User: The target is an OTU domain-containing protein from Streblomastix strix, and the binder is a nanobody. Residues are numbered sequentially along each chain.
Target sequence: MRNIQVQTQNSVPDEIEIMRQEVQLIGGTVRNNRGMGNCLFYAIADQLHRLGVTAATVRRDTCQYLLDHMQENIELFDETESIENYGKRMQQNGEYGDRRLFRAICNLYHVRIRIRMVNNVTFEQGDDHDPIIEIGYVSRIHYVSIRFD
Starting nanobody, the first baseline: QVQLVESGGGSVQAGGSLRLSCAASGTIRDLWIVGWFRQAPGKEREGVAALIVGNGLTYYADSVKGRFTVSLDNAKNTVYLQMNSLKPEDTALYYCAAIPRGTSLSSYESSYGYWGQGTQVTVSA

Predicted complex (target, then binder):
């Protein structure tokens, strides 16, 4: 009786590899980062390199904008954390940014943002007349920059 | 089509001040960003400052932060670069440049599309 050795295979590529493939088919490139909790701000800074901003500057200025314009964003927050507490916490290096910052980013930099997810799902925020930036969102936590040639 | 014209360059001693102007021929509201750049002889062109036209937000290179100020006069279609506490290393040909609204910033080819001819700033020791 032959012993059949069970081969373990990678079951499914992680979402970043799926996104790389989908983006490549439409002429783009995923620009990843080692940002961990800073990943959203690295992705935004890469899209806004013409301003000369860093991820740290993007975090600081976006959080300050949110705190200065809380009424514009209050509906994005519920009783689990106030917008004020979120904005102050989010000023700290390494805190994971999320979708609650997108309107503030758009209004601060006067841009429209497209967030791409796997299976070509997209979400857009911002004014149709503003220039567009594009970032990817993978694995429910990680943000990357997307460039087209 | 937007034309950009710089003015206000000249010679000044270290510690002095100059104000550069960038006049736009069209409506400045049609621009997303106006940037100031400089190029010293034998060096690469570098970004100095930028202003987002829609809200007046400004960003500065570390080498000029606290000394240079960018501002916008919508009525005159003009962006200014106020340069204070000038140093010999600020000597360069200064350019303004702009990116129109409606640009895709995710495209590598979406660089500053409009450039002025430049104005010389010379700072003597």
């Amino acid at each position: 009786m032959r012993n059949i050795q069970v081969q373990t295979q990678n079951s499914v590529p992680d979402e970043i590899e799926i996104m790389r493939q989908e983006v490549q088919l439409i002429g783009g490139t995923v620009r990843n980062n080692r940002g961990m909790g800073n990943c959203l701000f690295y992705a935004i800074a890469d899209q806004l390199h013409r301003l000369g901003v860093t991820a740290a500057t993007v975090r600081r200025d976006t959080c300050q904008y949110l705190l200065d314009h809380m009424q514009e964003n209050i509906e994005l927050f519920d009783e689990t954390e106030s917008i004020e507490n979120y904005g102050k916490r989010m000023q700290q290096n390494g805190e994971y940014g999320d979708r609650r910052l997108f309107r503030a980013i758009c209004n601060l930099y006067h841009v429209r943002i497209r967030i791409r997810m796997v299976n070509n799902v997209t979400f857009e925020q911002g004014d149709d007349h503003d220039p567009i930036i594009e970032i990817g969102y993978v694995s429910r936590i990680h943000y990357v920059s997307i460039r087209f040639d | 089509q937007v034309q950009l014209v710089e003015s206000g360059g000249g010679s000044v001693q270290a510690g002095g001040s100059l104000r550069l102007s960038c006049a736009a021929s069209g409506t400045i509201r049609d621009l997303w960003i106006v940037g100031w750049f400089r190029q010293a002889p034998g060096k690469e062109r570098e970004g100095v400052a930028a202003l987002i036209v829609g809200n007046g937000l400004t960003y500065y290179a570390d080498s000029v932060k606290g000394r240079f100020t960018v501002s916008l006069d919508n009525a005159k279609n003009t962006v200014y670069l106020q340069m204070n506490s000038l140093k010999p290393e600020d000597t360069a040909l200064y350019y303004c440049a702009a990116i129109p609204r409606g640009t895709s910033l995710s495209s590598y080819e979406s660089s500053y599309g409009y450039w002025g001819q430049g104005t010389q700033v010379t700072v003597s020791a």
Nothing here comes from an assay: the structures, and every effect on binding, are a model's predictions. In the first mutant, two swaps go in together, Tyr59 to Trp and Ser107 to Phe. What do the old residues touch, and how does the mutant do?

Reply: Tyr59, in CDR2, packs on the target's Val53. Ser107, in CDR3, uses its backbone to hydrogen-bond the target's Arg50. With both swaps, the mutant ranks far worse, and the baseline stays as it is. The model no longer places the binder reliably, so there are no new contacts to read at either position. Both new side chains are bulky and aromatic, and one or both may simply be too large for the space, but the pair can't say which.

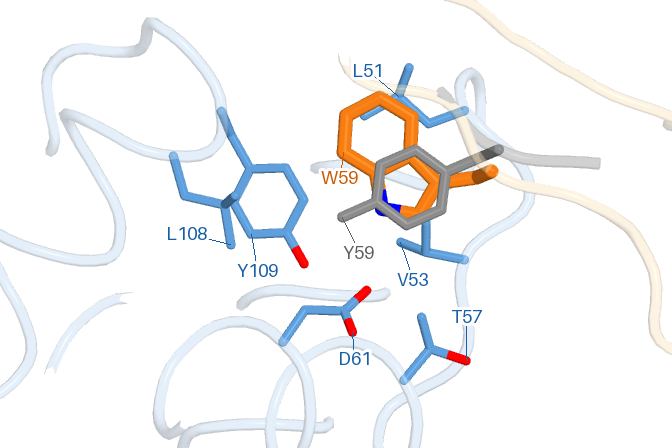
The swaps Tyr59 to Trp and Ser107 to Phe, seen at position 59, with the old side chain in gray, the new one in orange and target residues in blue, including Leu51, Val53 and Tyr109. Dashes in these pictures mark polar contacts in a single prediction; the description keeps to bonds found in a majority of the models.

User: From the same baseline, take Trp32 to Lys. What is Trp32 doing?

Reply: A great deal. This CDR1 residue packs on the target's Leu48, His110, Val111 and Pro131, and its side chain hydrogen-bonds to the backbone of Tyr109 and His110. Changing it to Lys is predicted to impair binding severely, so the baseline is unchanged. Again the model finds no trustworthy placement. A likely reason is that Lys swaps a broad aromatic surface for a flexible, charged chain, a poor match for a mostly nonpolar patch.

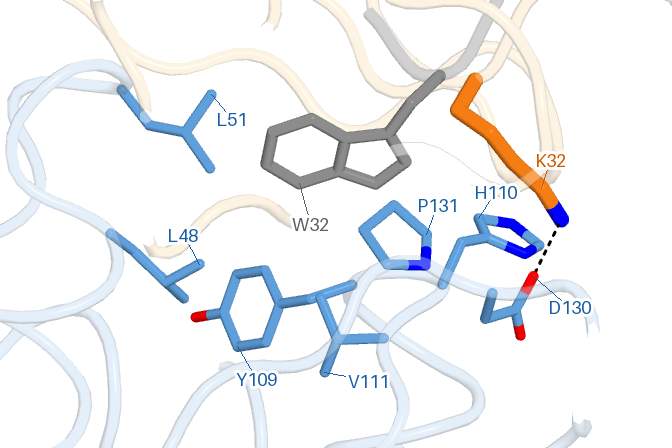
The swap Trp32 to Lys, with the target's Leu48, Leu51, Tyr109, His110, Val111, Asp130 and Pro131.

User: Now two swaps at once: Tyr59 to Phe and Gly102 to Leu.

Reply: Tyr59 rests on the target's Val53, while Gly102, in CDR3, pairs backbone to backbone with His129. Predicted affinity is about level with the baseline, which is kept. Phe59 packs on Leu51, Val53 and Tyr109, but Leu102 makes only slight contact with Asp130, Pro131 and Ile132, and the Gly102 pairing is gone. The whole pose shifts too. The binder's Tyr108 gains a hydrogen bond to the target's Arg114, while Trp32 loses its packing on His110, Thr103 its backbone pairing with Ile132, and Leu105 its backbone bond to Arg50. The gains and losses may roughly cancel.

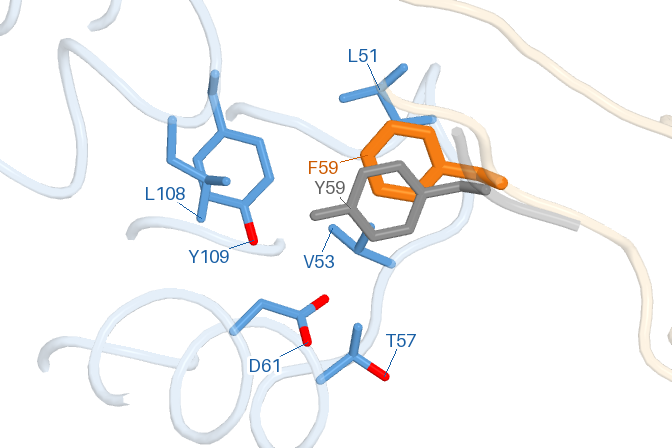
The swap Tyr59 to Phe, made together with Gly102 to Leu, with the target's Leu51, Val53, Thr57, Asp61, Leu108 and Tyr109.

User: What about Thr103 to Gln, on its own?

Reply: Thr103 sits in CDR3 and pairs through its backbone with the backbone of the target's Ile132. The Gln mutant scores about the same, so it isn't carried forward. Gln103 only grazes Pro131 and Ile132, the pairing is no longer seen, and the binder's Ile52 loses its packing on His110. On contacts alone one would expect a cost, and they don't explain why none shows.

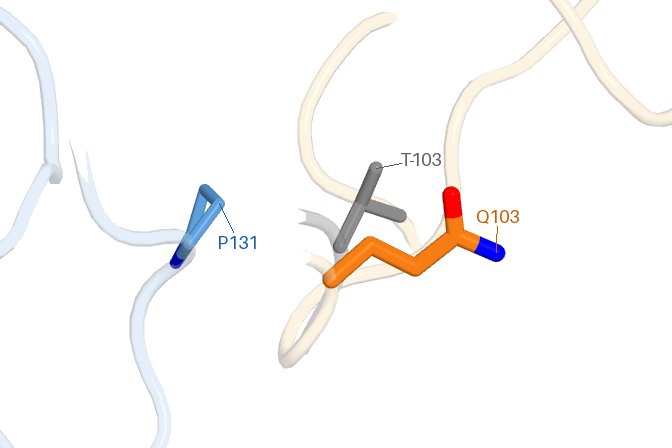
The swap Thr103 to Gln, beside the target's Pro131.

User: Try Gly54 to Ala, a difference of one methyl group.

Reply: Gly54, in CDR2, has only a light touch on the target's His110. The mutant ranks better than the baseline and replaces it, so Ala54 is carried forward. Ala54 now packs on His110. As this is a single swap, the predicted gain belongs to it, and the likely reason is that the methyl group adds a little nonpolar contact where Gly has no side chain to offer.

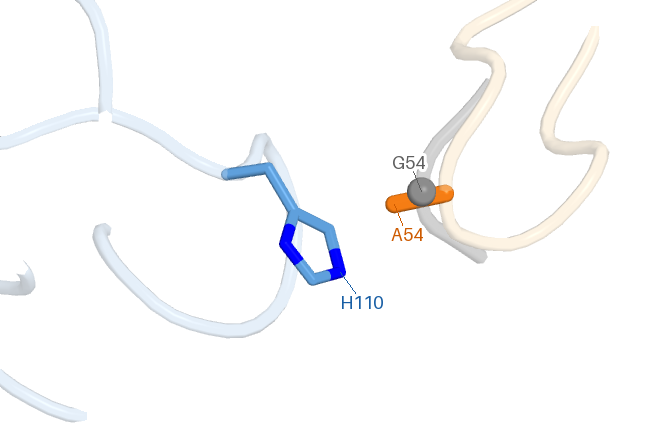
The swap Gly54 to Ala, beside the target's His110.

User: With Ala54 in the baseline, does a larger side chain do more there? Take Ala54 to Thr.

Reply: Ala54 packs on His110, as we just saw. Thr54 is inferior by the score, and Ala54 stays. Thr54 also packs on His110, so the contacts don't account for the drop. Thr is both larger and more polar than Ala, and either property may suit this spot less well.

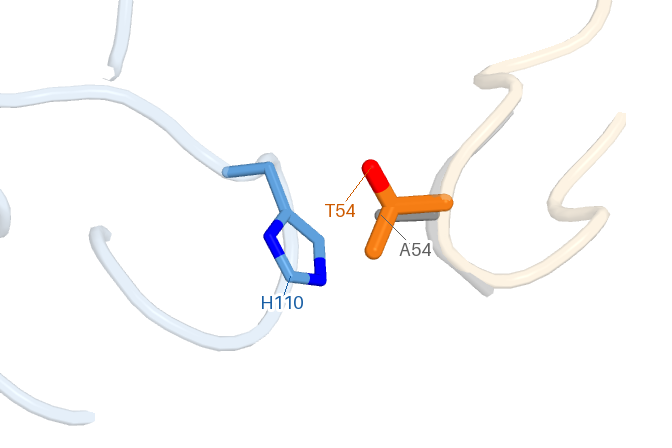
The swap Ala54 to Thr, beside the target's His110.

User: Back to position 103, with a second swap alongside: Thr103 to Val and Glu109 to Lys.

Reply: Thr103 pairs with the backbone of Ile132, and Glu109, also in CDR3, has no lasting contact with the target. Together the swaps are predicted to improve binding, and both enter the baseline. Val103 keeps the pairing with Ile132, and Lys109 just reaches Phe148. That is little visible change for a clear improvement, and since the swaps came together, neither can be given the credit.

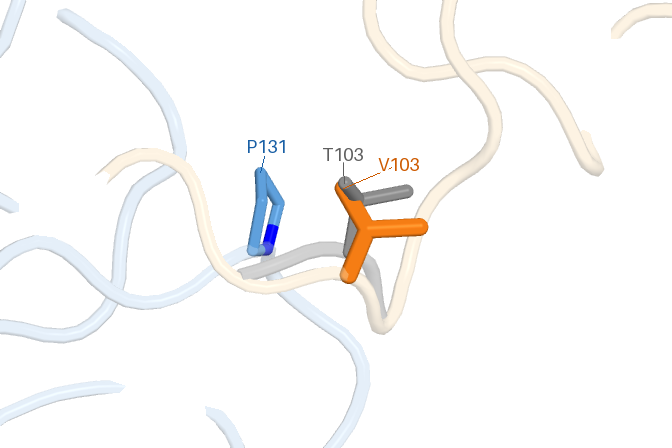
The swap Thr103 to Val, made together with Glu109 to Lys, beside the target's Pro131.

User: On that baseline, change Ser106 to Tyr. What does the Ser contribute?

Reply: Ser106, in CDR3, pairs backbone to backbone with the target's Phe148 and also packs on it. The Tyr mutant ranks worse, and the baseline holds. Tyr106 packs on Ile26 and Phe148, yet its backbone pairing is lost, and so is Val103's with Ile132. Trp32 also gives up packing on Leu51 and His110, while the binder's Ala50 gains contact with Leu51. The bulk of Tyr probably disturbs the neighboring contacts more than its own packing repays.

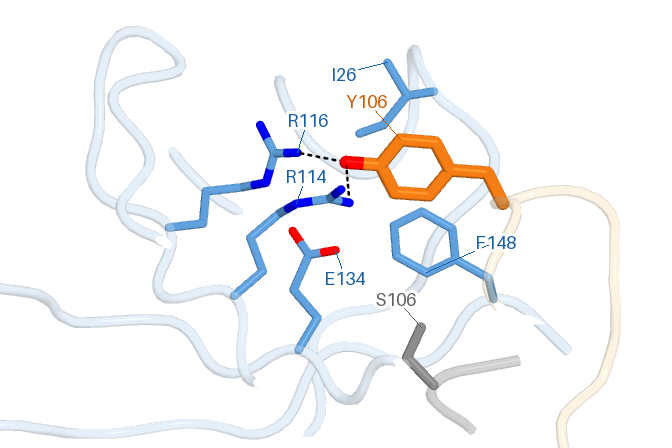
The swap Ser106 to Tyr, with the old binder laid onto the new pose, near the target's Ile26, Arg114, Arg116, Glu134 and Phe148.

User: Next, a small trim in CDR1: Ile33 to Val.

Reply: Ile33 packs on the target's Leu51. The mutant is superior by the score, so Val33 joins the baseline. Val33 still packs on Leu51, and now the binder's Ala50 does as well. Tyr108 gains packing on the target's Asp46 and a backbone hydrogen bond to His49. Perhaps the slightly smaller side chain keeps the nonpolar contact while letting its neighbors settle closer.

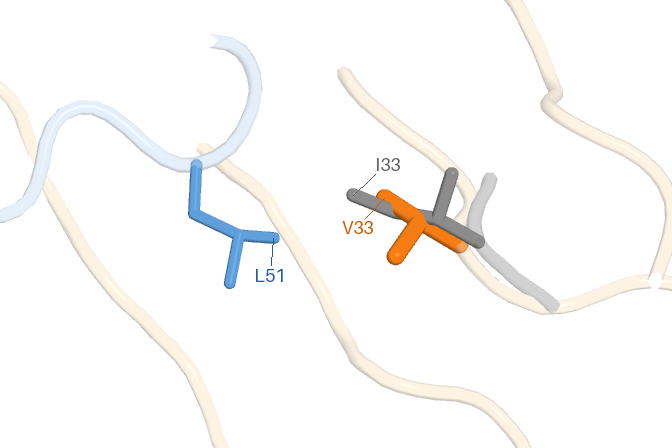
The swap Ile33 to Val, beside the target's Leu51.

User: Tyr108 now looks busy. What if it goes to Thr?

Reply: It is busy. Tyr108, in CDR3, packs on the target's Asp46, His49 and Arg147. Its side chain hydrogen-bonds to Arg147, and its backbone bonds to His49 and pairs with Phe148. Even so, predicted affinity hardly moves with Thr, and the baseline keeps Tyr108. Thr108 still packs on Arg147, keeps the backbone pairing with Phe148 and adds a side-chain bond to that residue's backbone. Elsewhere, the binder's Ser110 loses a hydrogen bond to Arg50. The contacts that remain may be the ones that count, with the large ring adding little.

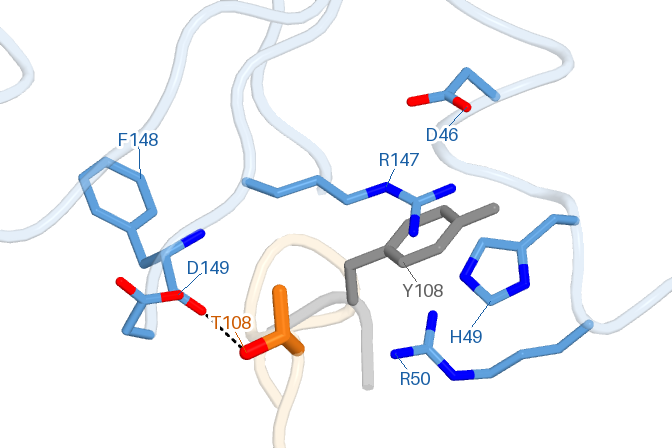
The swap Tyr108 to Thr, with the target's Asp46, His49, Arg50, Arg147, Phe148 and Asp149.

User: And the other CDR3 tyrosine, Tyr112, to Lys?

Reply: Tyr112 packs on the target's Arg50, and its side chain hydrogen-bonds to that residue's backbone. The Lys mutant is predicted to impair binding, so Tyr112 remains. Lys112 has no lasting contact with the target. Around it, Leu105 loses its packing on Arg50, Ser107 its backbone bond to Arg50, and Tyr108 its packing on Asp46. Like charges repel, so a positive Lys is probably unwelcome next to a positive Arg.

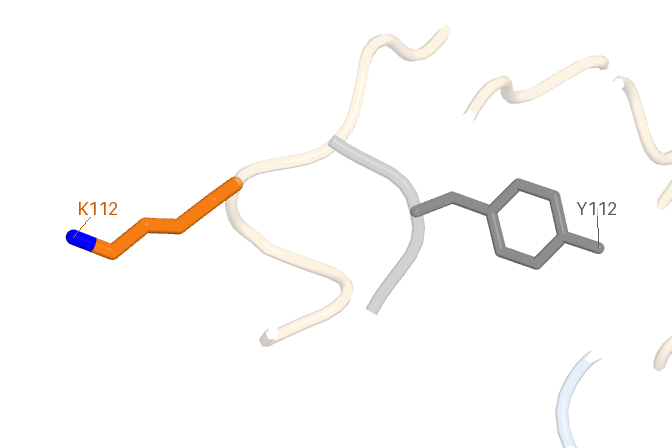
The swap Tyr112 to Lys, with the old binder laid onto the new pose and no target residue close enough to be drawn.

User: Two trims together now: Thr58 to Ala and Ile99 to Val.

Reply: Thr58, in CDR2, has no steady contact with the target, and Ile99, in CDR3, packs on Arg50. This mutant ranks better than the baseline, and both swaps are carried forward. Ala58 still touches nothing lasting, and Val99 only brushes Arg50. Tyr59 gains a side-chain hydrogen bond to Tyr109, and Ser111 a backbone bond to Arg50. Against that, Gly102 loses its pairing with His129, Leu105 its packing on Arg50 and Tyr108 its packing on Asp46. With such a mixed picture the contacts don't settle the reason, and the two swaps can't be separated.

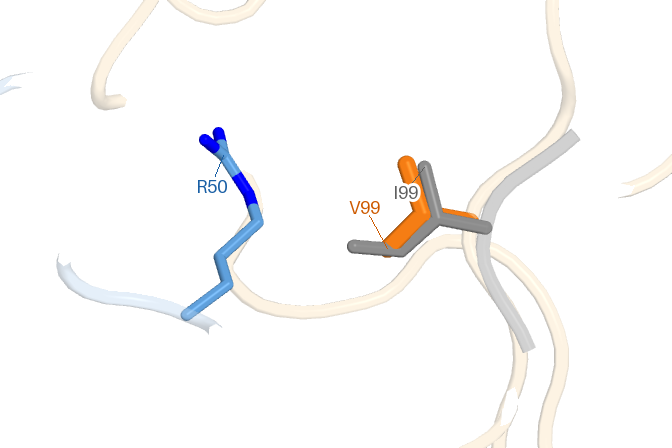
The swap Ile99 to Val, made together with Thr58 to Ala, beside the target's Arg50.

User: Now Arg101 to Ile together with Val103 to Ile. What would be given up?

Reply: Arg101, in CDR3, forms a salt bridge with the target's Asp130, packs on His129 and hydrogen-bonds to its backbone. Val103 pairs with Ile132. Despite that, the mutant comes out level with the baseline, which stays put. Ile101 only skims His129 and Pro131, while Ile103 keeps the pairing and packs on Pro131. Tyr59 gains packing on Asp61, and Gly102 regains its pairing with His129. These gains may offset the lost salt bridge, though the paired swaps hide what each does alone.

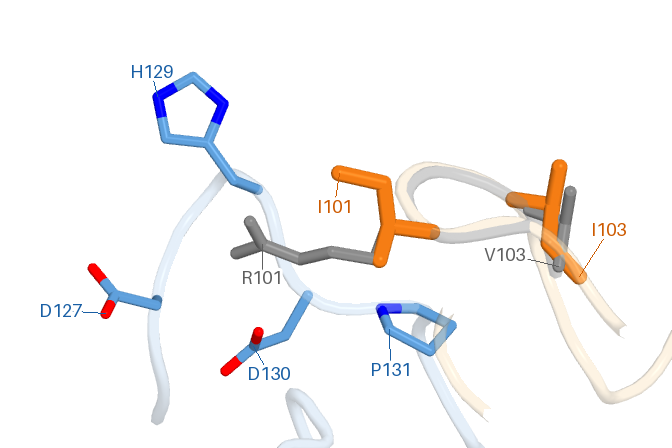
The swaps Arg101 to Ile and Val103 to Ile, with the target's Asp127, His129, Asp130 and Pro131.

User: Change Ser104 to Tyr, then. Is there anything for it to reach?

Reply: Ser104, in CDR3, has only a faint contact with the target's Ile132. Tyr104 reaches much more: it hydrogen-bonds to Arg114 and Glu134 and packs on Ile132, Glu134 and Phe148, and Gly102 again pairs with His129. Yet the mutant scores no differently from the baseline, so Ser104 stays. The contacts don't explain why so much new surface brings no predicted gain.

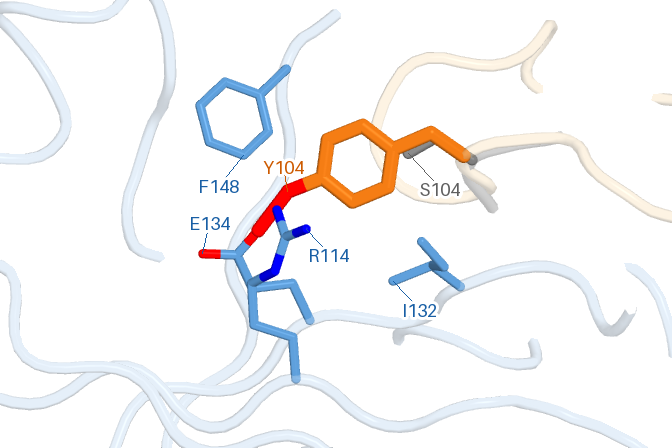
The swap Ser104 to Tyr, with the target's Arg114, Ile132, Glu134 and Phe148.

User: What happens at the neighboring position, with Leu105 to Arg?

Reply: Leu105 packs on the target's Pro131 and Ile133, pairs with the backbone of Ile132 and makes a backbone hydrogen bond to Arg50. Predicted affinity falls with Arg, and Leu105 is retained. Arg105 sits close to Arg114, which carries the same charge, and none of Leu105's contacts survive. Val103 and Ser106 lose their backbone pairings as well, and Trp32 trades packing on Leu51 for packing on Arg50. Likely, a positive charge fits badly between nonpolar residues and another Arg.

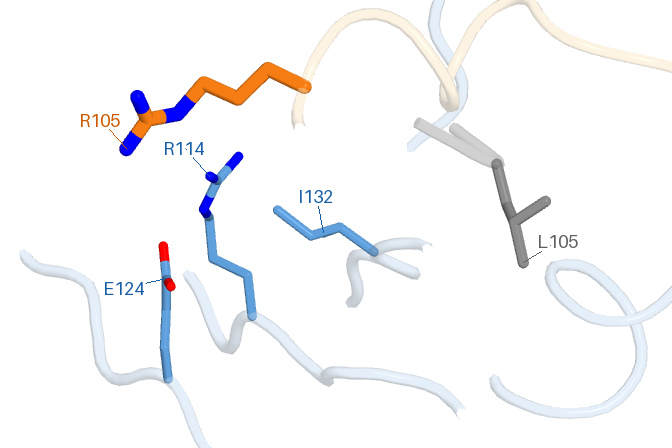
The swap Leu105 to Arg, with the old binder laid onto the new pose, near the target's Arg114, Glu124 and Ile132.

User: Two tyrosines at once: Val33 to Tyr and Asn55 to Tyr.

Reply: Val33 packs on Leu51. Asn55, in CDR2, packs on His110, and its side chain hydrogen-bonds to the backbone of Leu108. The double mutant ranks far worse, and the baseline is unchanged. Tyr33 does find contacts, packing on Arg50 and Leu51 and bonding to the backbone of Arg50. Tyr55 still packs on His110 but loses the bond to Leu108. Ile52 also comes off His110, and Arg101 loses its contacts with His129. The added bulk may push the loops out of place, but the blame can't be divided between the two.

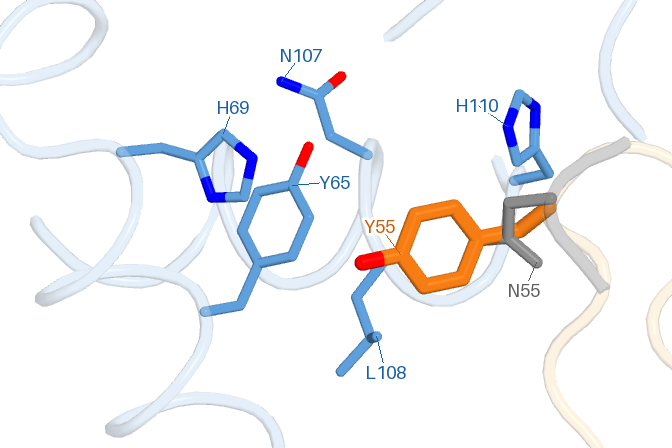
The swap Asn55 to Tyr, made together with Val33 to Tyr, with the target's Tyr65, His69, Asn107, Leu108 and His110.

User: Two polar swaps in CDR3: Ser107 to Asn and Ser111 to Asp.

Reply: In the current baseline, Ser107 lightly touches Phe148, and Ser111 makes a backbone hydrogen bond to Arg50. The mutant is neither better nor worse to any clear degree, so neither swap is kept. Asn107 makes a backbone bond to Arg50. Asp111 keeps its own and adds a side-chain bond to His49, and Leu105 packs on Arg50. The extra polar contacts earn no visible advantage, perhaps because they lie where the binder is already well held.

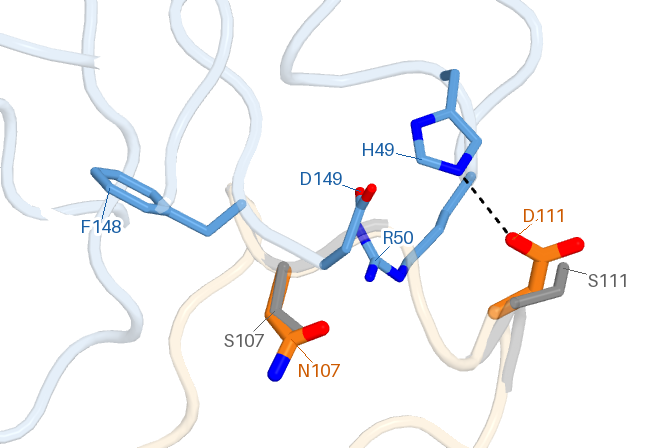
The swaps Ser107 to Asn and Ser111 to Asp, with the target's His49, Arg50, Phe148 and Asp149.

User: And Ser110 to Asp, which puts a negative charge near Arg50?

Reply: Ser110 makes only slight contact with Arg50. The Asp mutant ties with the baseline, which stands. Asp110 touches Arg50 just as lightly, so the opposite charge probably sits too loosely to matter.

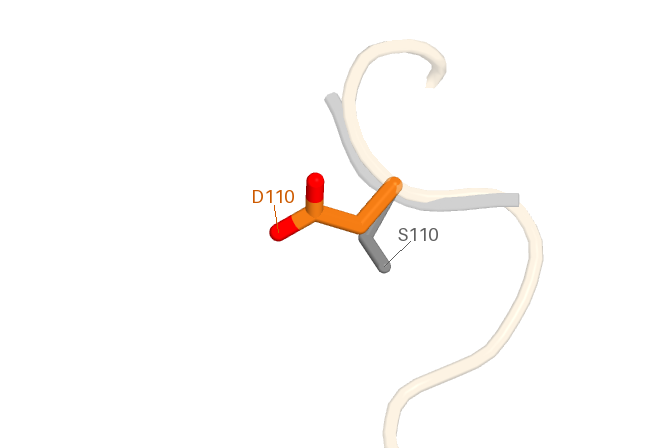
The swap Ser110 to Asp, with no target residue close enough to be drawn.

User: Which design is the overall best, then?

Reply: It is the baseline set by Thr58 to Ala and Ile99 to Val, which nothing after it displaces. It differs from the start by six swaps: Ile33 to Val, Gly54 to Ala, Thr58 to Ala, Ile99 to Val, Thr103 to Val and Glu109 to Lys. It ranks far better than the starting nanobody, and the model is confident of its interface.
Final nanobody: QVQLVESGGGSVQAGGSLRLSCAASGTIRDLWVVGWFRQAPGKEREGVAALIVANGLAYYADSVKGRFTVSLDNAKNTVYLQMNSLKPEDTALYYCAAVPRGVSLSSYKSSYGYWGQGTQVTVSA

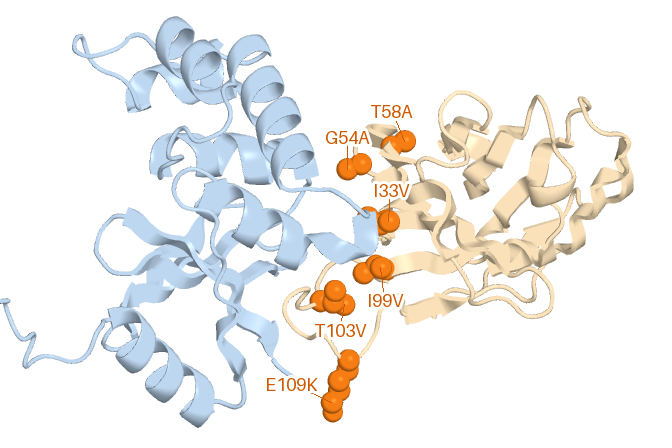
The whole final complex, with the target in pale blue, the binder in pale orange and the side chains that differ from the start as orange spheres.

User: So what does this target want from a binder?

Reply: The predictions favor a large aromatic at 32, where Trp covers Leu48, Leu51, His110, Val111 and Pro131 and Lys fails badly. Beside it, position 33 favors a compact nonpolar side chain against Leu51, with Val ahead of Ile. Position 54 favors Ala against His110, over both Gly and Thr.

In CDR3, keep Leu105 between Pro131 and Ile133, Tyr112 on Arg50, and a small residue at 106, where the backbone pairs with Phe148. Avoid positive charge at 105 and 112, near the target's arginines. Positions 104, 108 and 110 look tolerant: each swap tried there leaves the ranking about level.

Some lessons stay tentative because swaps came together. Val103 with Lys109 helps, as does Ala58 with Val99. Trp59 with Phe107, and Tyr33 with Tyr55, do great harm, so added bulk at those positions is a risk, though Phe59 with Leu102 costs nothing clear. Arg101's salt bridge to Asp130 looks sensible, yet losing it alongside a swap at 103 makes no clear difference. More contacts don't guarantee a better prediction: small, well-fitted nonpolar changes do more here than large or polar additions.